Side-chain swaps in a nanobody against carbon monoxide dehydrogenase subunit G

A helical leucine, approached by all three binding loops of a nanobody, marks this site on carbon monoxide dehydrogenase subunit G from Bacillaceae. Every structure and binding change described here is computed, and none is confirmed by measurement.

Target sequence: MKINYEYTFGLPRNIVWKYLMDKVVLRKAIPGCRTFVERSKGVYEAEVEISIGPLQDVFTLEIRIDHLKPPSSYRMYMKGKGNVGEINGTADMLLQELGSSTIVNCLAEAQVSGALALLGQRILESGAKKILDSFFQTVEKEIKGTIYQTRKSGR

Starting nanobody: EVQLVESGGRLVRTGGSLRLSCAASGFTFRSFSMGWFRQAPGKEREVVAAISPVRGTTWHADFVKGRFTISRDNAKNTVYLQMNSLKPEDTAVYYCAAFGDDPGGGGGPYSEYWGQGTQVTVSS

In silico complex, binder last:
């Protein structure tokens, strides 16, 4: 399964990079996240409730981030295990500055097994897109909330 | 009109066998993945087994592996669950489901259809 996803932040690239690397923001932004722990630098373990089509399960995820080139790119590896299957994936994350905005491209590949493999490619891609939408929207909301609190600007 | 109608559920003794059937109509059966799900009183619904369209690749949950077998007959628009070595823990309502991105197989919207269920009761 291959995913090509794009999100545009209304924020400078250095700011987007900082918060994409922030474990507190990551914990808040992952949909269905029950637990999130940094095991070592750039290595996380999480329990995440996932519902895709007729299937609902709690997955144990191992997430590793490496190949960092701040503020422009990094690579993510993900292993997920649940009762209904396993997920193994990689994603290349690319940040490009465009004026005062940042475009993030996520180029992902994943293998799925078990009952997940029987859902079909279209529902898996739609589910992945929904997760990515929710994640990046929450990250942007968290950043903007922090900036507004610091500036104490009018309503 | 889409219909999934389960049959074959009944009371059996521990160690017994049953075969559940699910007759499908109103959609392109061979283009859909099929699954059996079960729900016992006070528990969440759980997937038991699933089977892919066309090639018939199967998956079975660990708690039924070696005892239950899903199969399909595309000529009869029917999916089956052969249940052997039944245990009291297998007591539940069993649901048939169809899921996929039919109609047409060419990238239509995702669809999910459910039957009304058939009761399986396994006594000691």
């Amino acid at each position: 399964m291959k995913i090509n996803y794009e999100y545009t932040f209304g924020l400078p690239r250095n700011i987007v990079w900082k918060y994409l690397m922030d474990k507190v923001v990551l914990r808040k932004a992952i949909p269905g996240c029950r637990t999130f722990v940094e095991r070592s630098k750039g290595v996380y373990e999480a329990e995440v409730e996932i519902s895709i089509g007729p299937l609902q399960d709690v997955f144990t995820l191992e997430i590793r981030i490496d190949h960092l080139k701040p503020p422009s790119s990094y690579r993510m590896y993900m292993k997920g295990k649940g009762n209904v299957g396993e997920i193994n994936g990689t994603a290349d994350m690319l940040l490009q500055e465009l004026g005062s905005s940042t475009i993030v491209n996520c180029l992902a590949e994943a293998q799925v097994s078990g009952a997940l493999a029987l859902l079909g490619q279209r529902i898996l891609e739609s589910g992945a897109k929904k997760i990515l939408d929710s994640f990046f929207q929450t990250v942007e909301k968290e950043i903007k909330g922090t900036i507004y609190q610091t500036r104490k600007s009018g309503r | 009109e889409v219909q999934l109608v389960e049959s074959g559920g009944r009371l059996v003794r521990t160690g017994g066998s049953l075969r559940l059937s699910c007759a499908a109509s109103g959609f392109t059966f061979r283009s859909f993945s099929m699954g059996w799900f079960r729900q016992a009183p006070g528990k969440e619904r759980e997937v038991v087994a699933a089977i892919s369209p066309v090639r018939g690749t199967t998956w079975h949950a660990d708690f039924v592996k070696g005892r239950f077998t899903i199969s399909r007959d595309n000529a009869k628009n029917t999916v089956y669950l052969q249940m052997n070595s039944l245990k009291p823990e297998d007591t539940a309502v069993y649901y048939c489901a169809a899921f996929g991105d039919d109609p047409g197989g060419g990238g239509g919207p995702y669809s999910e259809y459910w039957g009304q269920g058939t009761q399986v009761t396994v006594s000691s």

Numbering is sequential along each chain and follows no antibody scheme. The leucine is target Leu118, whose backbone hydrogen-bonds to binder Ser33. Target Pro54 and Leu55 meet the nanobody's framework, while target Arg122 meets its third binding loop, CDR3. Each variant makes one swap in the incumbent, the best design so far.

The swap p.Ser52Met replaces a CDR2 serine that grazes target Leu118. The prediction is that it may render the binder far less potent than the incumbent. No reliable bound structure emerges, so the cause is uncertain, but a long methionine may not fit beside the leucine.

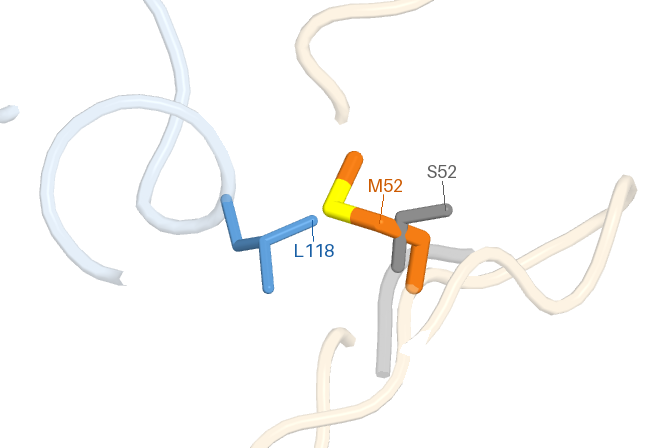
The p.Ser52Met swap beside target Leu118, with the old side chain gray, the new one orange and the target blue. The close-ups each come from a single predicted structure, whose polar contacts are dashed; the text counts only contacts that most of the models share.

In CDR3, p.Gly108Ser alters a glycine whose backbone hydrogen-bonds to target Arg122. This variant is predicted to bind about as tightly as the incumbent. Ser108 makes no lasting contact, and binder Gly107 also loses its bond to the arginine. However, binder Asp101 gains a salt bridge to Arg122 and binder Thr57 settles against target Leu118, which may offset the losses.

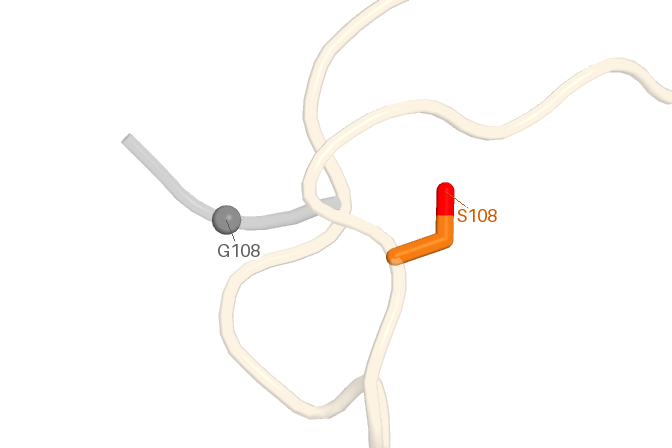
The p.Gly108Ser swap, with the old binder superimposed on the new pose.

Binder Ala50 in CDR2 lightly touches target Leu118, and p.Ala50Glu makes it longer and acidic. Under this variant, the interaction is expected to be essentially unaffected. Glu50 rests against target Ala115 and Leu118, and the same Thr57 contact and Asp101 salt bridge appear. The cost of placing a charge against nonpolar residues may cancel the added packing.

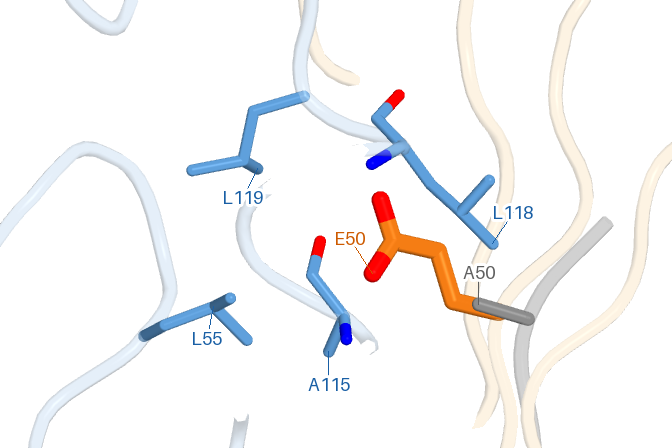
The p.Ala50Glu swap with target Leu55, Ala115, Leu118 and Leu119.

With p.Phe99Gln, a polar amide replaces a CDR3 ring that lies against target Pro54, Leu118 and Leu119. Judged against the incumbent, it confers greatly diminished predicted binding. The complex cannot be modelled with confidence, plausibly because the ring is needed to span these hydrophobic residues.

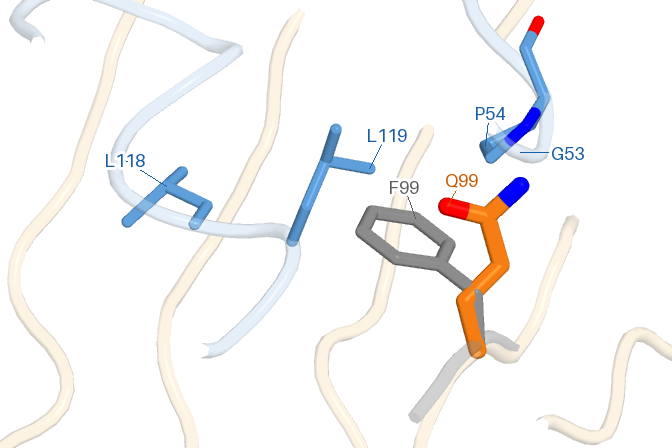
The p.Phe99Gln variant superimposed on the earlier pose, with target Gly53, Pro54, Leu118 and Leu119.

The swap p.Trp59Val shrinks a CDR2 residue that covers target Val84, Gly114 and Ala115. Modelling suggests that it renders the binder less potent. Valine keeps Gly114 and Ala115 and reaches Leu118 but gives up Val84, so the broad, flat indole probably suits this surface better.

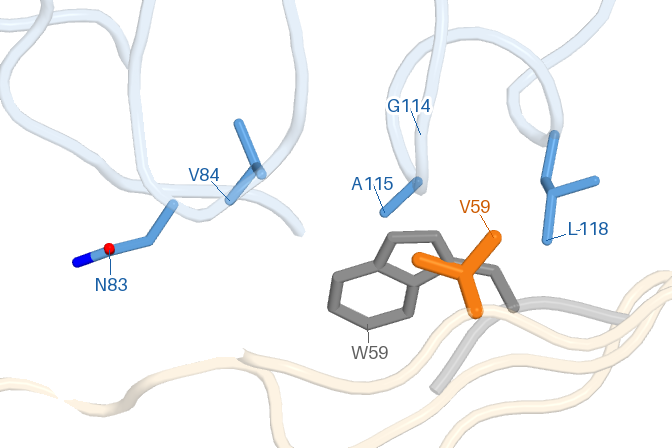
The p.Trp59Val swap with target Asn83, Val84, Gly114, Ala115 and Leu118.

In p.Pro109Glu, the residue replaced is a CDR3 proline with no persistent target contact. The variant is computed to bind more tightly and becomes the incumbent. Glu109 only brushes target Arg122, so the gain may reflect general attraction to that positive charge, or a loop freed from proline's constraint.

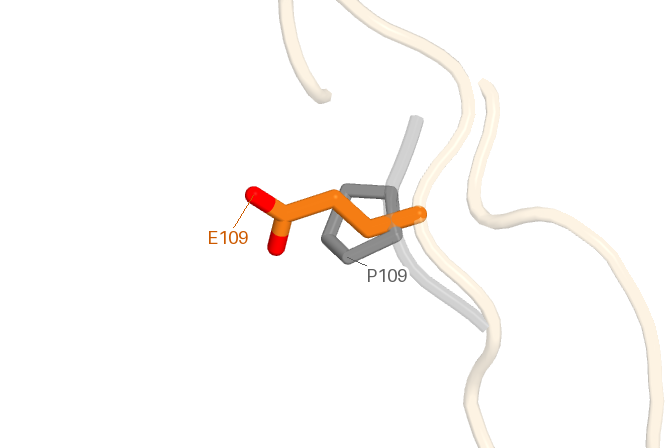
The binder around the p.Pro109Glu swap.

Binder Glu112 in CDR3 leans on target Pro54, and p.Glu112Asp shortens it by one carbon. Binding is predicted to be disfavoured. Asp112 scarcely reaches the proline, although binder Tyr110 now meets it. Since the charge is unchanged, reach appears to matter here.

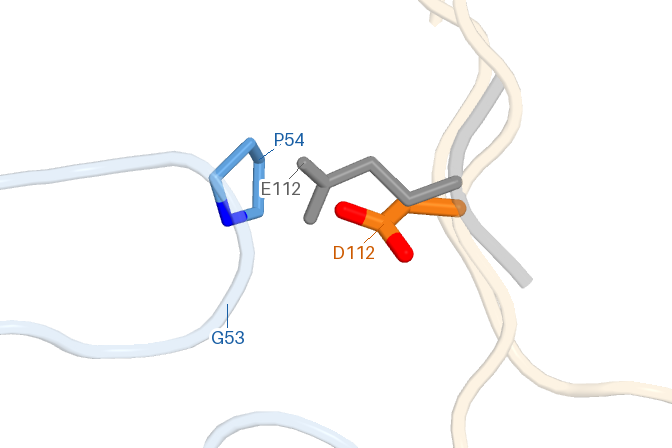
The p.Glu112Asp swap with target Gly53 and Pro54.

In CDR1, p.Ser33Thr adds a methyl group to the serine bonded to the backbone of target Leu118. Set against the incumbent, it confers diminished binding in the model. Thr33 keeps the bond and adds packing against the leucine, and binder Asp101 forms its salt bridge with target Arg122. These contacts do not explain the loss.

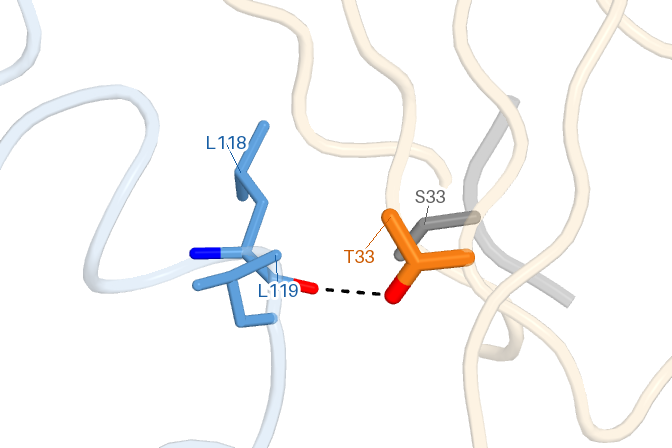
The p.Ser33Thr swap with target Leu118 and Leu119.

The swap p.Trp59Met puts a flexible chain in place of the binder's indole over target Val84, Gly114 and Ala115. It is predicted to leave the binder far less potent, and no dependable pose results. Together with the valine variant, this suggests that hydrophobicity alone cannot replace the ring's shape.

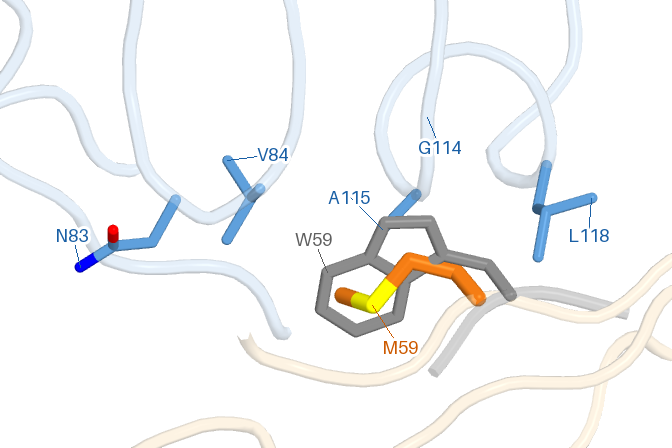
The p.Trp59Met swap with target Asn83, Val84, Gly114, Ala115 and Leu118.

Binder Gly100 in CDR3 just reaches target Leu119, and p.Gly100Lys gives it a long, basic side chain. This variant is expected to bind more loosely. Lys100 skims target Ile123, while binder Asp101 gains contact with target Gly120 and hydrogen bonds to the backbones of Gln121 and Arg122. The loop seems to rearrange, perhaps at a cost in strain or repulsion from the arginine.

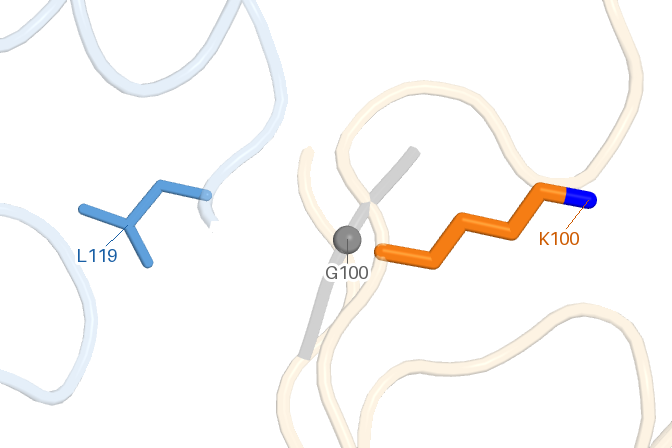
The p.Gly100Lys swap with target Leu119.

Further along CDR3, p.Gly107Trp enlarges a glycine that, in the incumbent's model, only grazes target Arg122. Under this variant, the computed interaction is disfavoured. The tryptophan touches the arginine just as lightly, though the binder's Asp101 salt bridge appears. Bulk that finds no packing may simply restrict the loop.

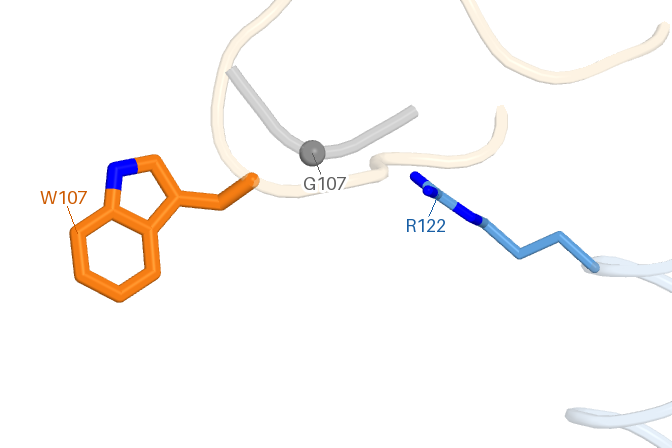
The p.Gly107Trp swap with target Arg122.

The swap p.Ala50Trp places a large ring where the binder's alanine brushes target Leu118. Judged against the incumbent, it confers much weaker predicted binding, with no trustworthy bound structure. Glutamate is tolerated here, so there is some room, but probably too little for a rigid indole.

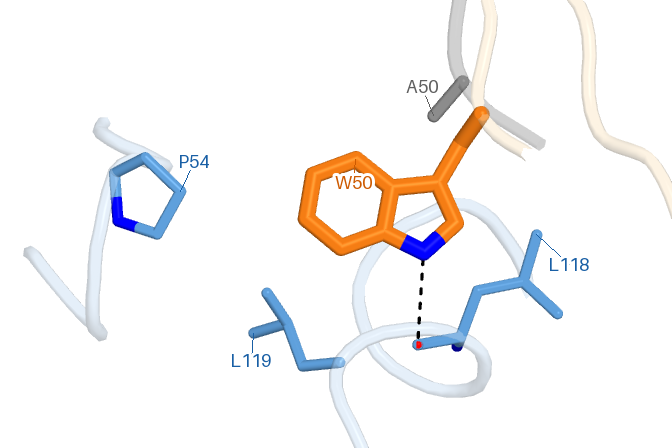
The p.Ala50Trp swap with target Pro54, Leu118 and Leu119.

In CDR2, p.Arg55Asp reverses the charge of a residue with no stable target contact. The calculation indicates that it may render the binder more potent, and it joins Glu109 in the incumbent. Asp55 makes no stable contact either, so contacts offer no explanation, though longer-range electrostatics could contribute.

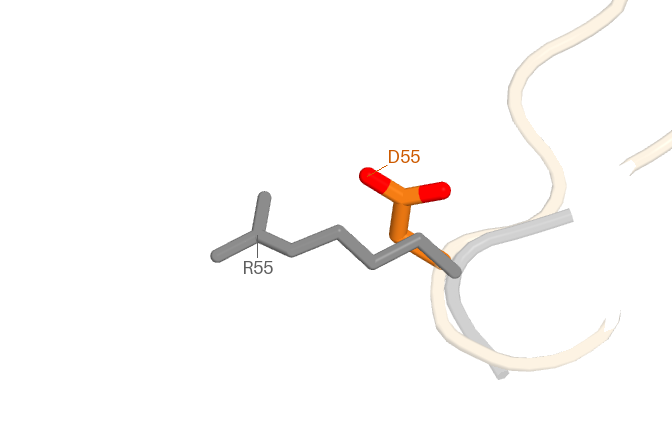
The binder around the p.Arg55Asp swap.

With p.Ala50Lys, the binder's alanine at the edge of target Leu118 becomes long and basic. The variant is predicted to bind far more loosely and cannot be placed confidently on the target. Given the neutral glutamate result, lysine's positive charge or extra length may be responsible.

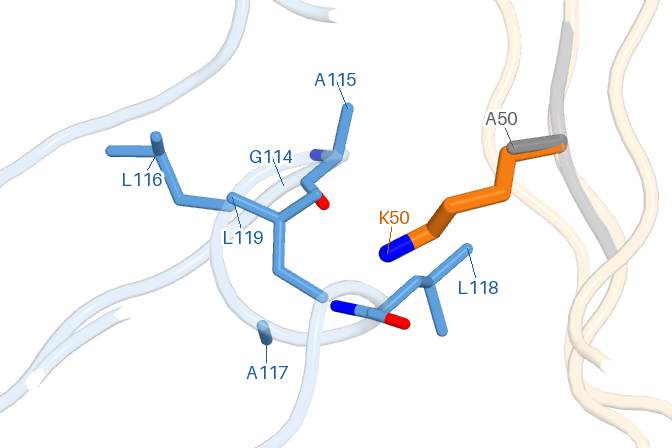
The p.Ala50Lys variant superimposed on the earlier pose, with target Gly114 through Leu119.

The swap p.Ser52Gly removes the small CDR2 side chain that skims target Leu118. Interaction is predicted to be favoured, and the swap is carried into the incumbent. Gly52 still makes only marginal contact, but binder Ser33 and Phe99 gain packing against the leucine relative to the previous incumbent. Less bulk may let the target helix seat more closely, which also fits the methionine result.

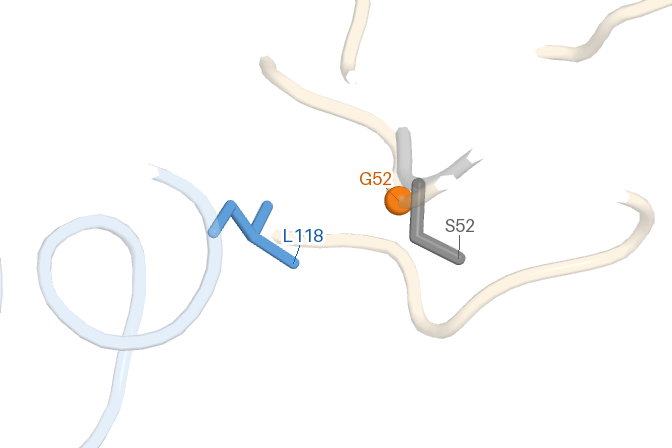
The p.Ser52Gly swap with target Leu118.

In CDR3, p.Gly108Asp puts an acid on the glycine whose backbone bonds to target Arg122. Compared with the incumbent, it confers diminished computed binding. The bond is lost, and Asp108 hardly meets the arginine. Serine also loses this bond, but here no new contacts appear elsewhere, which may account for the difference.

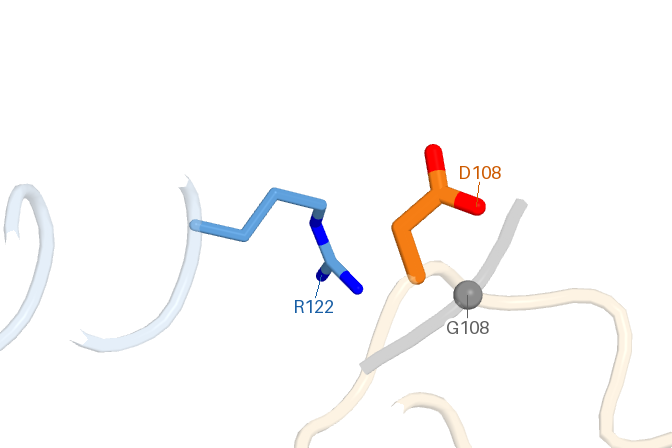
The p.Gly108Asp swap with target Arg122, the old binder superimposed on the new pose.

The best design of the series carries p.Ser52Gly, p.Arg55Asp and p.Pro109Glu. It ranks far above the start in predicted binding, and its interface is modelled with confidence.

Final sequence: EVQLVESGGRLVRTGGSLRLSCAASGFTFRSFSMGWFRQAPGKEREVVAAIGPVDGTTWHADFVKGRFTISRDNAKNTVYLQMNSLKPEDTAVYYCAAFGDDPGGGGGEYSEYWGQGTQVTVSS

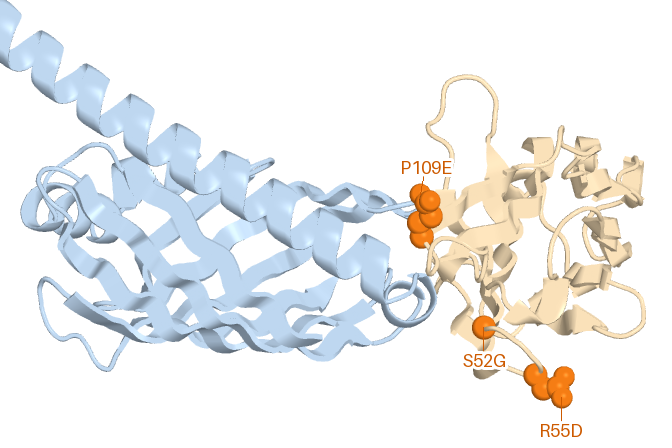
The whole final complex, with the target pale blue, the binder pale orange and the side chains that differ from the start as orange spheres.

The predictions favour a binder that meets this target's nonpolar surface with aromatic rings: Phe99 across target Pro54, Leu118 and Leu119, and Trp59 over target Val84, Gly114 and Ala115. Binder Phe37, Val47, Tyr110 and Trp114 complete the packing around target Gly53 to Leu55, although no variant tests them, and binder position 112 does better with glutamate's reach than with aspartate. Around target Leu118, small binder residues serve best, with serine at 33 for the backbone hydrogen bond, glycine at 52 and alanine at 50, where glutamate is also tolerated.

Near target Arg122, the models favour keeping binder glycines at 100, 107 and 108, the latter two offering backbone hydrogen bonds. Acidic residues are preferred at the peripheral binder positions 55 and 109, but not at 108. The changes to avoid are replacing either tested aromatic ring, adding bulk at 33, 52 or 107, placing tryptophan at 50, and placing lysine at 50 or 100. Extra contacts alone are a poor guide, since no variant that gains the salt bridge from binder Asp101 to target Arg122 is predicted to bind better.